The target is a DUF1499 domain-containing protein from Thermoactinomycetaceae, and the sequence used here may be a single domain of it. Its binding site combines loops, a strand and a helix, with hydrophobic side chains lying beside basic ones.

Target sequence: MSGMKRFFSGITETGEHAAETDLKTHYYRARAAEAGERLLQLPKQNPSFKLIHYDQERGEVMFEYKNALGLTHDIVVTIFSITPIRSAVDIHAAIRGRIFDFGWNRKIVRLIYAHLNQTLTTESGA

Starting nanobody (VHH): QVQLQESGGGLVQAGDSLRLSCAASGRTSNIWLMGWFRQAPGKEREFVAASAYINDVADSVKGRFTISRNNAKNTVYLQMNSLKPEDTAVYYCVAVVRDSSDDDPLADEEAYWGQGTQVTVSS

Predicted starting complex, target first:
């Protein structure tokens, strides 16, 4: 029942085994600190994002995103060091207080990865 | 570019029903979502319901309010049953458009709002 609960909880998560390519973990030829620094620039590119916190030790960047209706999404971007020069990035997006996000969580994931893809070198997973 | 006209508000008694309508005109082909917010006196505007690829309603009105949409007429409806005094508010229609030029994840979305219609529920 946990999978059904997630479907109706207004949450979208990326992962290695996601069925959709947009939601698979993305990999970059970058140090984790570099990926974090590029994420900190995202609100300048898109003012709908607001930086809440960057936890460098955990490799987590937290945003709020305000959608076109003014509803808030809570976002955690997690950066994993794979090697000293290679990082993996996962995204967790949740619409606050709702069980349906109307596709905005997926759009948010696409926006974050598009930003990273434009500012870092992408690599394949393994 | 999109104009919204609400109708159907009024003064009713607790337990009554009302049906709000909102017709969109202008460049309506790019409307992706239509919905309803409300604002009670002294309160922030709050989400009530939205219709896009699915319909959703706020927890506070679940089971009492139903949203429906006629895409051919660019009209959204809010059926409000079992009305309570706490449902008293100005109800605003909203439409969200997307840039139809491409599938760019950076493409802007823009919300258009109606003027609002008053719903007053007396006890």
């Amino acid at each position: 029942m946990s999978g059904m609960k997630r479907f109706f909880s207004g949450i979208t998560e990326t992962g290695e085994h996601a069925a959709e390519t947009d939601l698979k973990t993305h990999y970059y030829r970058a140090r984790a600190a570099e990926a974090g620094e590029r994420l900190l620039q995202l609100p300048k590119q898109n003012p709908s994002f607001k930086l809440i916190h960057y936890d460098q030790e955990r490799g987590e960047v937290m945003f709020e995103y305000k959608n076109a209706l003014g509803l808030t999404h809570d976002i955690v971007v997690t950066i994993f060091s794979i090697t000293p020069i290679r990082s993996a990035v996962d995204i967790h997006a949740a619409i606050r207080g709702r069980i349906f996000d109307f596709g905005w969580n997926r759009k948010i994931v696409r926006l974050i990865y598009a930003h990273l893809n434009q500012t870092l070198t992408t690599e394949s997973g393994a | 570019q999109v104009q919204l006209q609400e109708s159907g508000g009024g003064l009713v008694q607790a337990g009554d029903s009302l049906r709000l309508s909102c017709a969109a005109s202008g460049r309506t082909s790019n409307i992706w979502l239509m919905g309803w917010f409300r604002q009670a006196p002294g309160k922030e505007r709050e989400f009530v319901a939205a219709s896009a690829y699915i319909n959703d309603v706020a927890d506070s009105v679940k089971g009492r309010f139903t949203i429906s949409r006629n895409n051919a007429k660019n009209t959204v409806y809010l059926q409000m049953n079992s009305l309570k005094p706490e449902d008293t508010a100005v109800y605003y229609c909203v439409a969200v458009v997307r840039d139809s030029s491409d599938d760019d994840p950076l493409a802007d979305e823009e919300a258009y709002w109606g003027q609002g219609t008053q719903v007053t529920v007396s006890s």

Both chains are numbered sequentially, without an antibody numbering scheme. All structures and changes in binding come from computation, and none is measured. At the start, the binder's three CDRs and framework residues F37 and F47 cover a patch that includes target L69, L71, F100, F102 and W104. Each mutant is built from, and compared with, the best design so far, called the baseline.

## V57T

Binder V57, in CDR2, forms a backbone hydrogen bond to target R98. Of the baseline and the V57T mutant, neither is predicted to be the better binder, so valine stays. Threonine makes the same bond, probably because a main-chain contact depends little on the side chain.

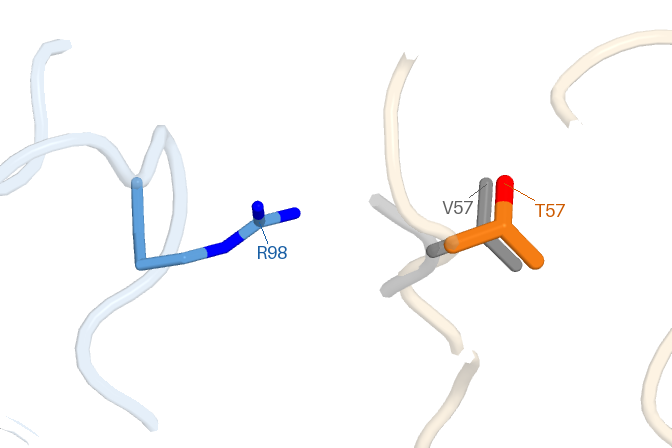
V57T beside target R98, with the old side chain gray, the new one orange and target residues blue. Here and below, any dashes link polar atoms that lie close in one sampled model; the text goes by what most predictions agree on, which may be fewer bonds.

## N55D and P105D

Binder N55, in CDR2, has no stable contact with the target, while P105, in CDR3, rests against target R110. Incorporating N55D and P105D is predicted to boost affinity, and both enter the baseline. D55 still lacks a partner, and D105 only grazes target K107 and R110. Added negative charge may suit this basic helix, although neither substitution is tested alone.

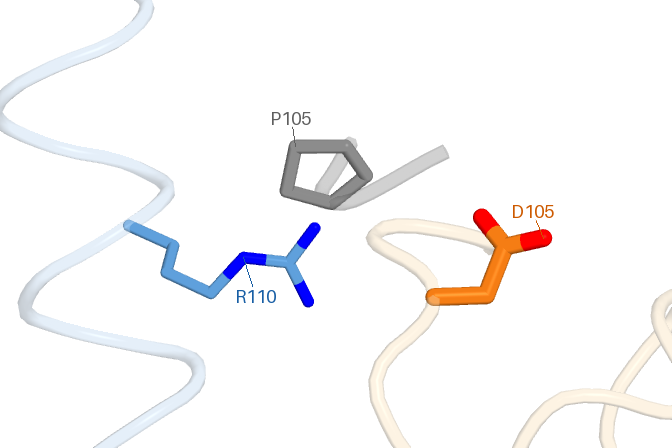
P105D near target R110, with the old binder superimposed on the new pose.

## V57T and A107G

Binder V57 and the CDR3 residue A107 form backbone hydrogen bonds to target R98 and K107, respectively. The sequence containing V57T and A107G is expected to bind about as tightly as the baseline and is not kept. T57 only brushes target R98, while G107 retains its bond, suggesting that neither original side chain contributes much.

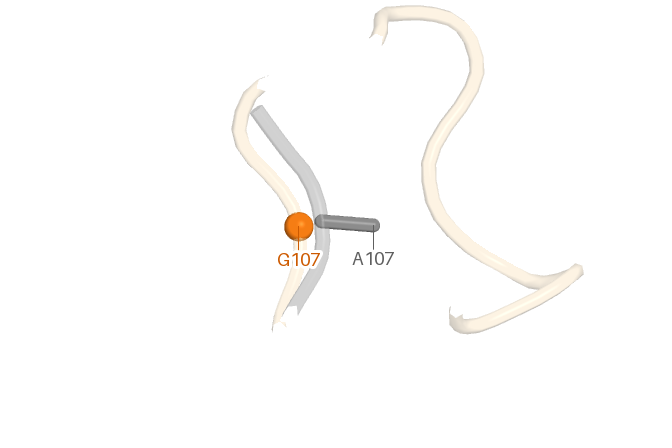
A107G, with no target residue near enough to be drawn.

## E109I

Binder E109, in CDR3, hydrogen-bonds to target W104, forms a salt bridge with target K107 and lies against both. Of the baseline and the E109I mutant, the baseline is by far the better predicted binder and is retained. The mutant cannot be placed reliably on the target, so its contacts are unknown. Isoleucine can make neither polar interaction, which is the likely cause.

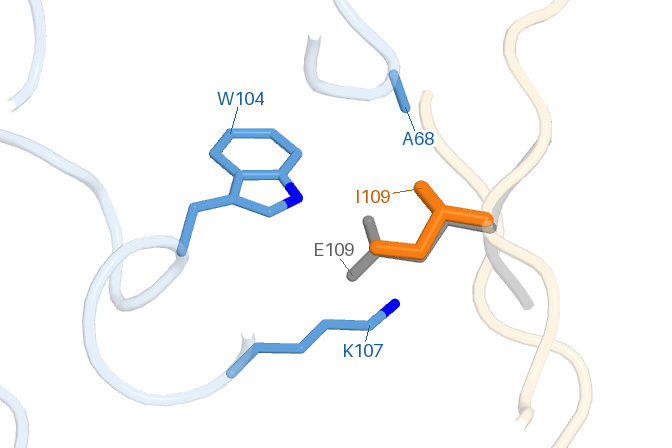
E109I superimposed on the earlier design's pose, with target A68, W104 and K107.

## I54V

Binder I54, in CDR2, touches target F8 and F100. Incorporating I54V is not expected to alter affinity appreciably, and the baseline stands. The shorter valine keeps F100 but loses F8, which suggests that the latter contact is dispensable.

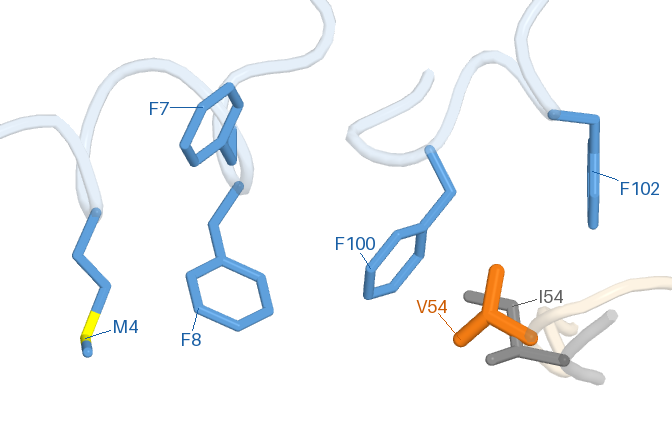
I54V with target M4, F7, F8, F100 and F102.

## A52D

Binder A52, in CDR2, sits against target F102. The sequence containing A52D is predicted to bind more loosely and is set aside. Aspartate still touches F102, but a larger, charged group probably suits the aromatic ring less well than a methyl does, since it must shed water without gaining a polar partner.

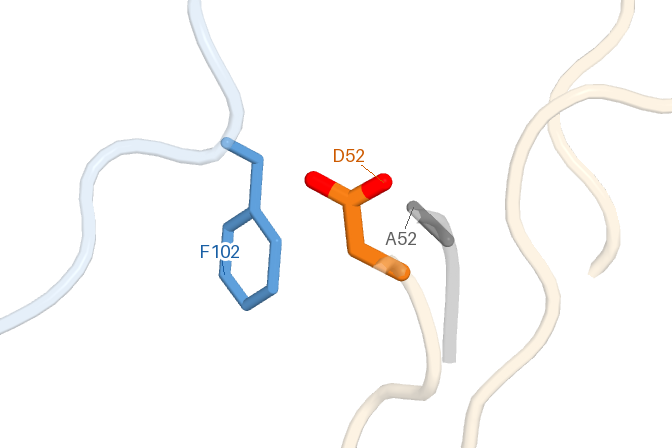
A52D beside target F102.

## L33A and Y53T

Binder L33, in CDR1, contacts target L69, F102 and W104, and Y53, in CDR2, touches target F7. Between the baseline and the mutant carrying L33A and Y53T, the prediction favors the baseline, which stays.

A33 has no lasting contact, and T53 only skims target F100. Binder A52 shifts from target F102 to F100, binder V57 loses its backbone bond, and binder V96 gains contact with target W104. Removing leucine from the hydrophobic patch is a plausible cause, but its effect cannot be separated from that of Y53T.

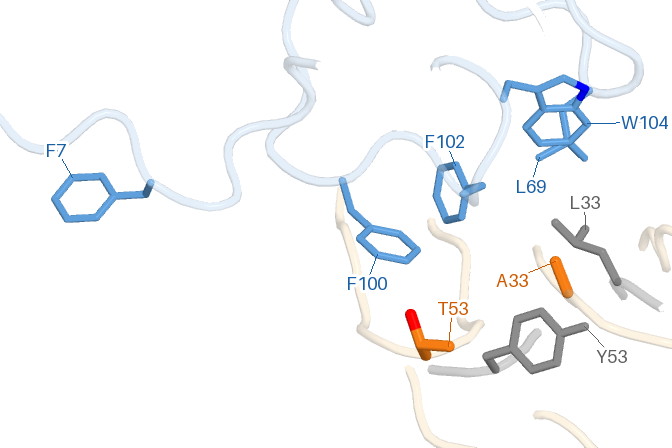
L33A and Y53T with target F7, L69, F100, F102 and W104.

## D56I

Binder D56, in CDR2, forms a salt bridge with target R98 and lies against target F100 and F102. Incorporating D56I leaves computed affinity about the same, so the substitution is not adopted.

Isoleucine keeps both phenylalanines and adds target F8, while binder F47 moves from target R98 to I99. The salt bridge disappears, as do the backbone bond of binder V57 and the packing of binder E109 against target K107. New hydrophobic contact may roughly offset these losses.

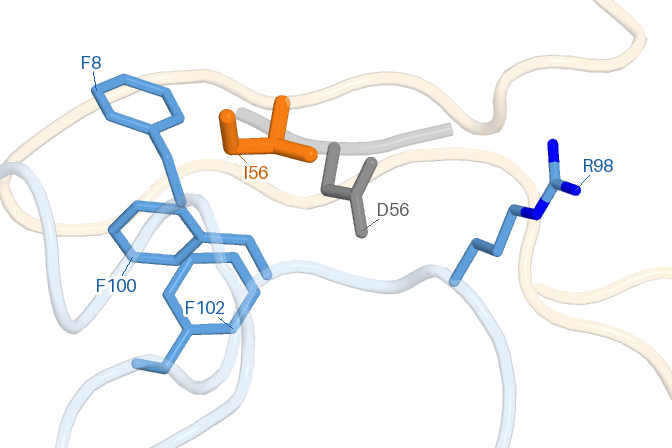
D56I with target F8, R98, F100 and F102.

## L106K

Binder L106, in CDR3, rests on R110 and L111 of the target helix. The sequence containing L106K is modelled as binding more loosely, and leucine stays. Lysine finds no stable partner. Binder A52 loses target F102, and target K107 loses its bond to binder A107 and its packing with binder E109. The basic helix probably repels lysine, which also replaces a useful hydrophobic contact.

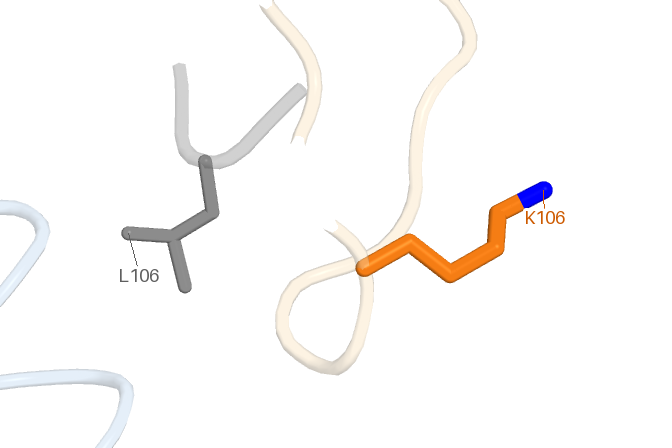
L106K, with the old binder superimposed on the new pose and no target residue near enough to be drawn.

## L33H

Here binder L33, which bridges target L69, F102 and W104, is replaced alone. Of the baseline and the L33H mutant, the baseline remains the better predicted binder.

Histidine keeps both aromatic contacts and hydrogen-bonds to the backbone of target F102, but loses target L69. Binder W32 and F37 lose target F102 and L71, respectively, while binder V96 and D105 gain packing with target W104 and R110. The gains apparently do not repay the disturbance of the hydrophobic patch.

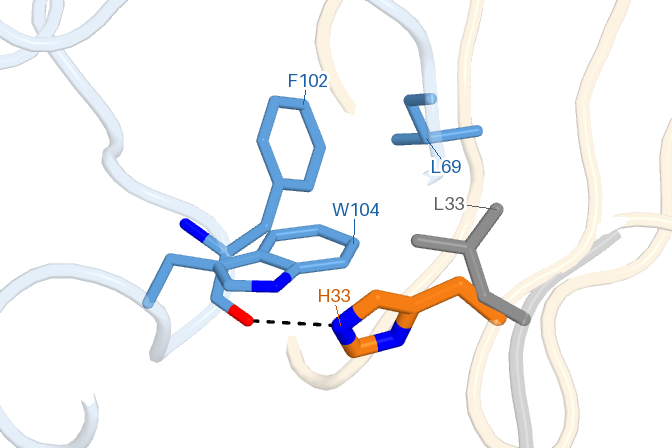
L33H with target L69, F102 and W104.

## A52E

Binder A52 presents its methyl group to target F102. Incorporating A52E is predicted to reduce affinity, so alanine is kept. Glutamate makes only glancing contact with the ring, although binder V96 gains target W104. As with aspartate, charge, size or both may be responsible.

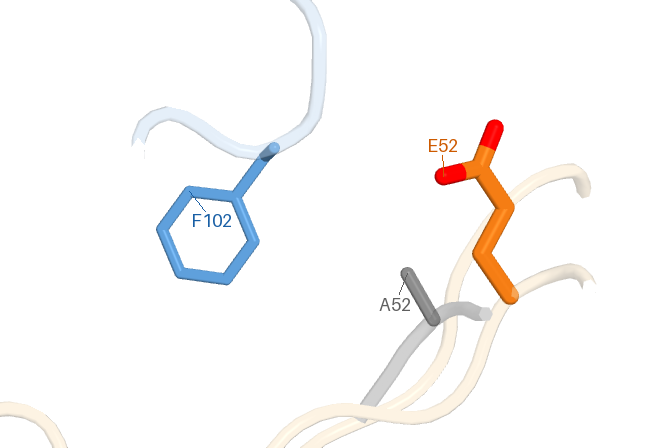
A52E beside target F102.

## E109D

This substitution shortens binder E109, the partner of target W104 and K107, by one methylene group. The sequence containing E109D is predicted to bind more tightly and becomes the baseline.

Aspartate preserves the hydrogen bond, the salt bridge and the packing against W104, but no longer packs against K107. Binder R98 also comes close to the like-charged target K107. Together with E109I, this suggests that the carboxylate matters, although the contacts do not explain why shorter is better.

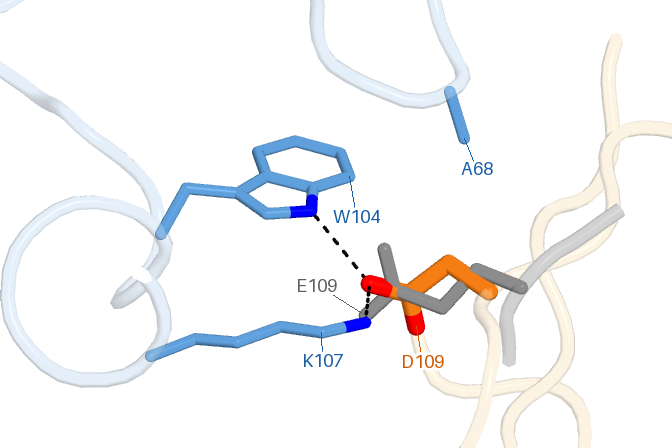
E109D with target A68, W104 and K107.

## A107G

Binder A107, whose backbone bonds to target K107, is now substituted alone. Of the baseline and the A107G mutant, neither is expected to bind better, and alanine remains. Glycine keeps the bond, so the methyl group seems unimportant.

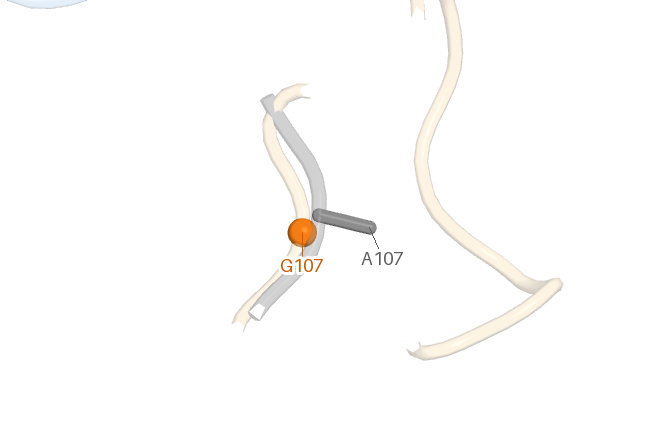
A107G, with no target residue within drawing distance.

## D56W

Binder D56 still pairs with target R98 and touches target F100 and F102. Incorporating D56W is predicted to raise affinity, and this mutant becomes the baseline.

Tryptophan covers target I99, F100 and F102 and hydrogen-bonds to the backbone of target R98, which now forms a salt bridge with binder D59. Binder Y53 gains target F100, and binder F47 moves from target R98 to I99. Unlike D56I, this substitution adds hydrophobic surface while replacing the lost polar interaction, which may explain the difference.

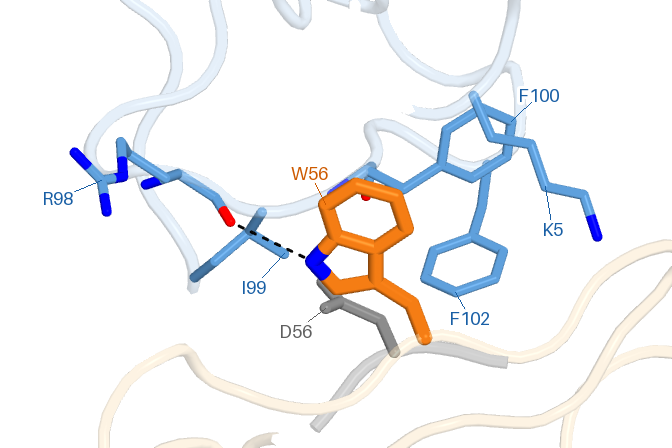
D56W with target K5, R98, I99, F100 and F102.

## A52L and R98T

Binder A52 touches target F102, while the binder's own R98, in CDR3, lies near the positive charge of target K107. The sequence containing A52L and R98T is predicted to bind far more loosely and is discarded.

L52 contacts target F100 and F102, and T98 has no consistent partner. Binder F47, W56 and A111 gain target F102, F8 and A68, respectively, but binder L33 loses target L69 and W104, and F47 loses target L71. The bulkier leucine may displace the binder from the patch, although R98T could also contribute.

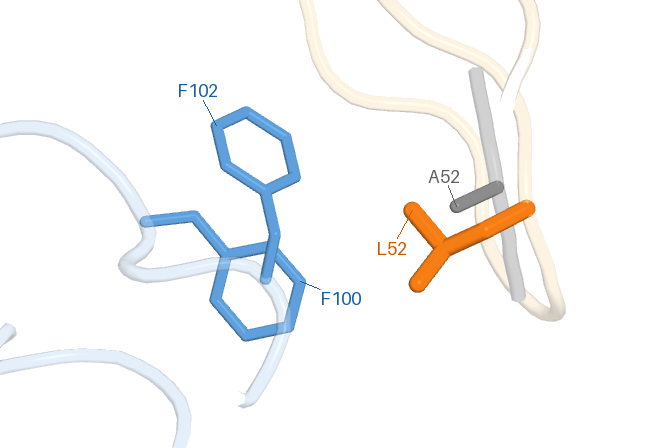
A52L with target F100 and F102.

## The resulting interface

The best design carries N55D, D56W, P105D and E109D. It is predicted to bind far better than the starting nanobody, and its interface is modelled with confidence.

Final sequence: QVQLQESGGGLVQAGDSLRLSCAASGRTSNIWLMGWFRQAPGKEREFVAASAYIDWVADSVKGRFTISRNNAKNTVYLQMNSLKPEDTAVYYCVAVVRDSSDDDDLADDEAYWGQGTQVTVSS

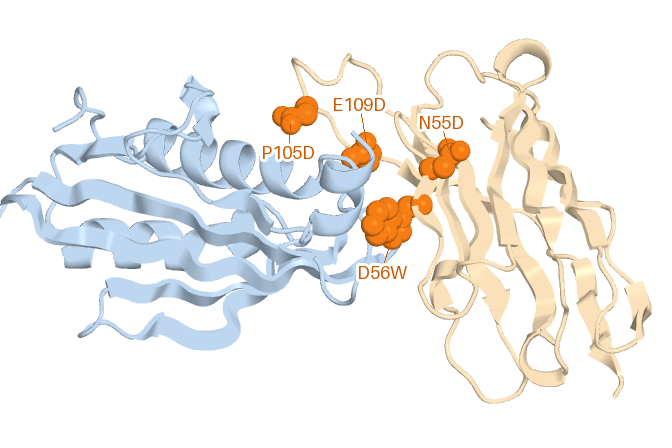
The final complex, with the target pale blue, the binder pale orange and the substituted side chains as orange spheres.

The predictions favor a binder that covers target L69, L71, F102 and W104 with hydrophobic side chains, supplied here chiefly by W32, L33, F37, F47, V94 and V96. Against the target loop from R98 to F102, they favor a small residue at binder position 52 and tryptophan at 56, with D59 pairing with the arginine. Along the basic helix, they favor leucine at binder position 106 and a carboxylate at 109, preferably aspartate. Binder D105 forms salt bridges with target R106 and R110 in the final model, although its benefit is not separated from that of D55.

Conservative substitutions at binder positions 54, 57 and 107 make little predicted difference. The changes to avoid are acidic and probably bulky residues at 52, histidine and probably alanine at 33, lysine at 106, and a hydrophobic replacement for the acid at 109.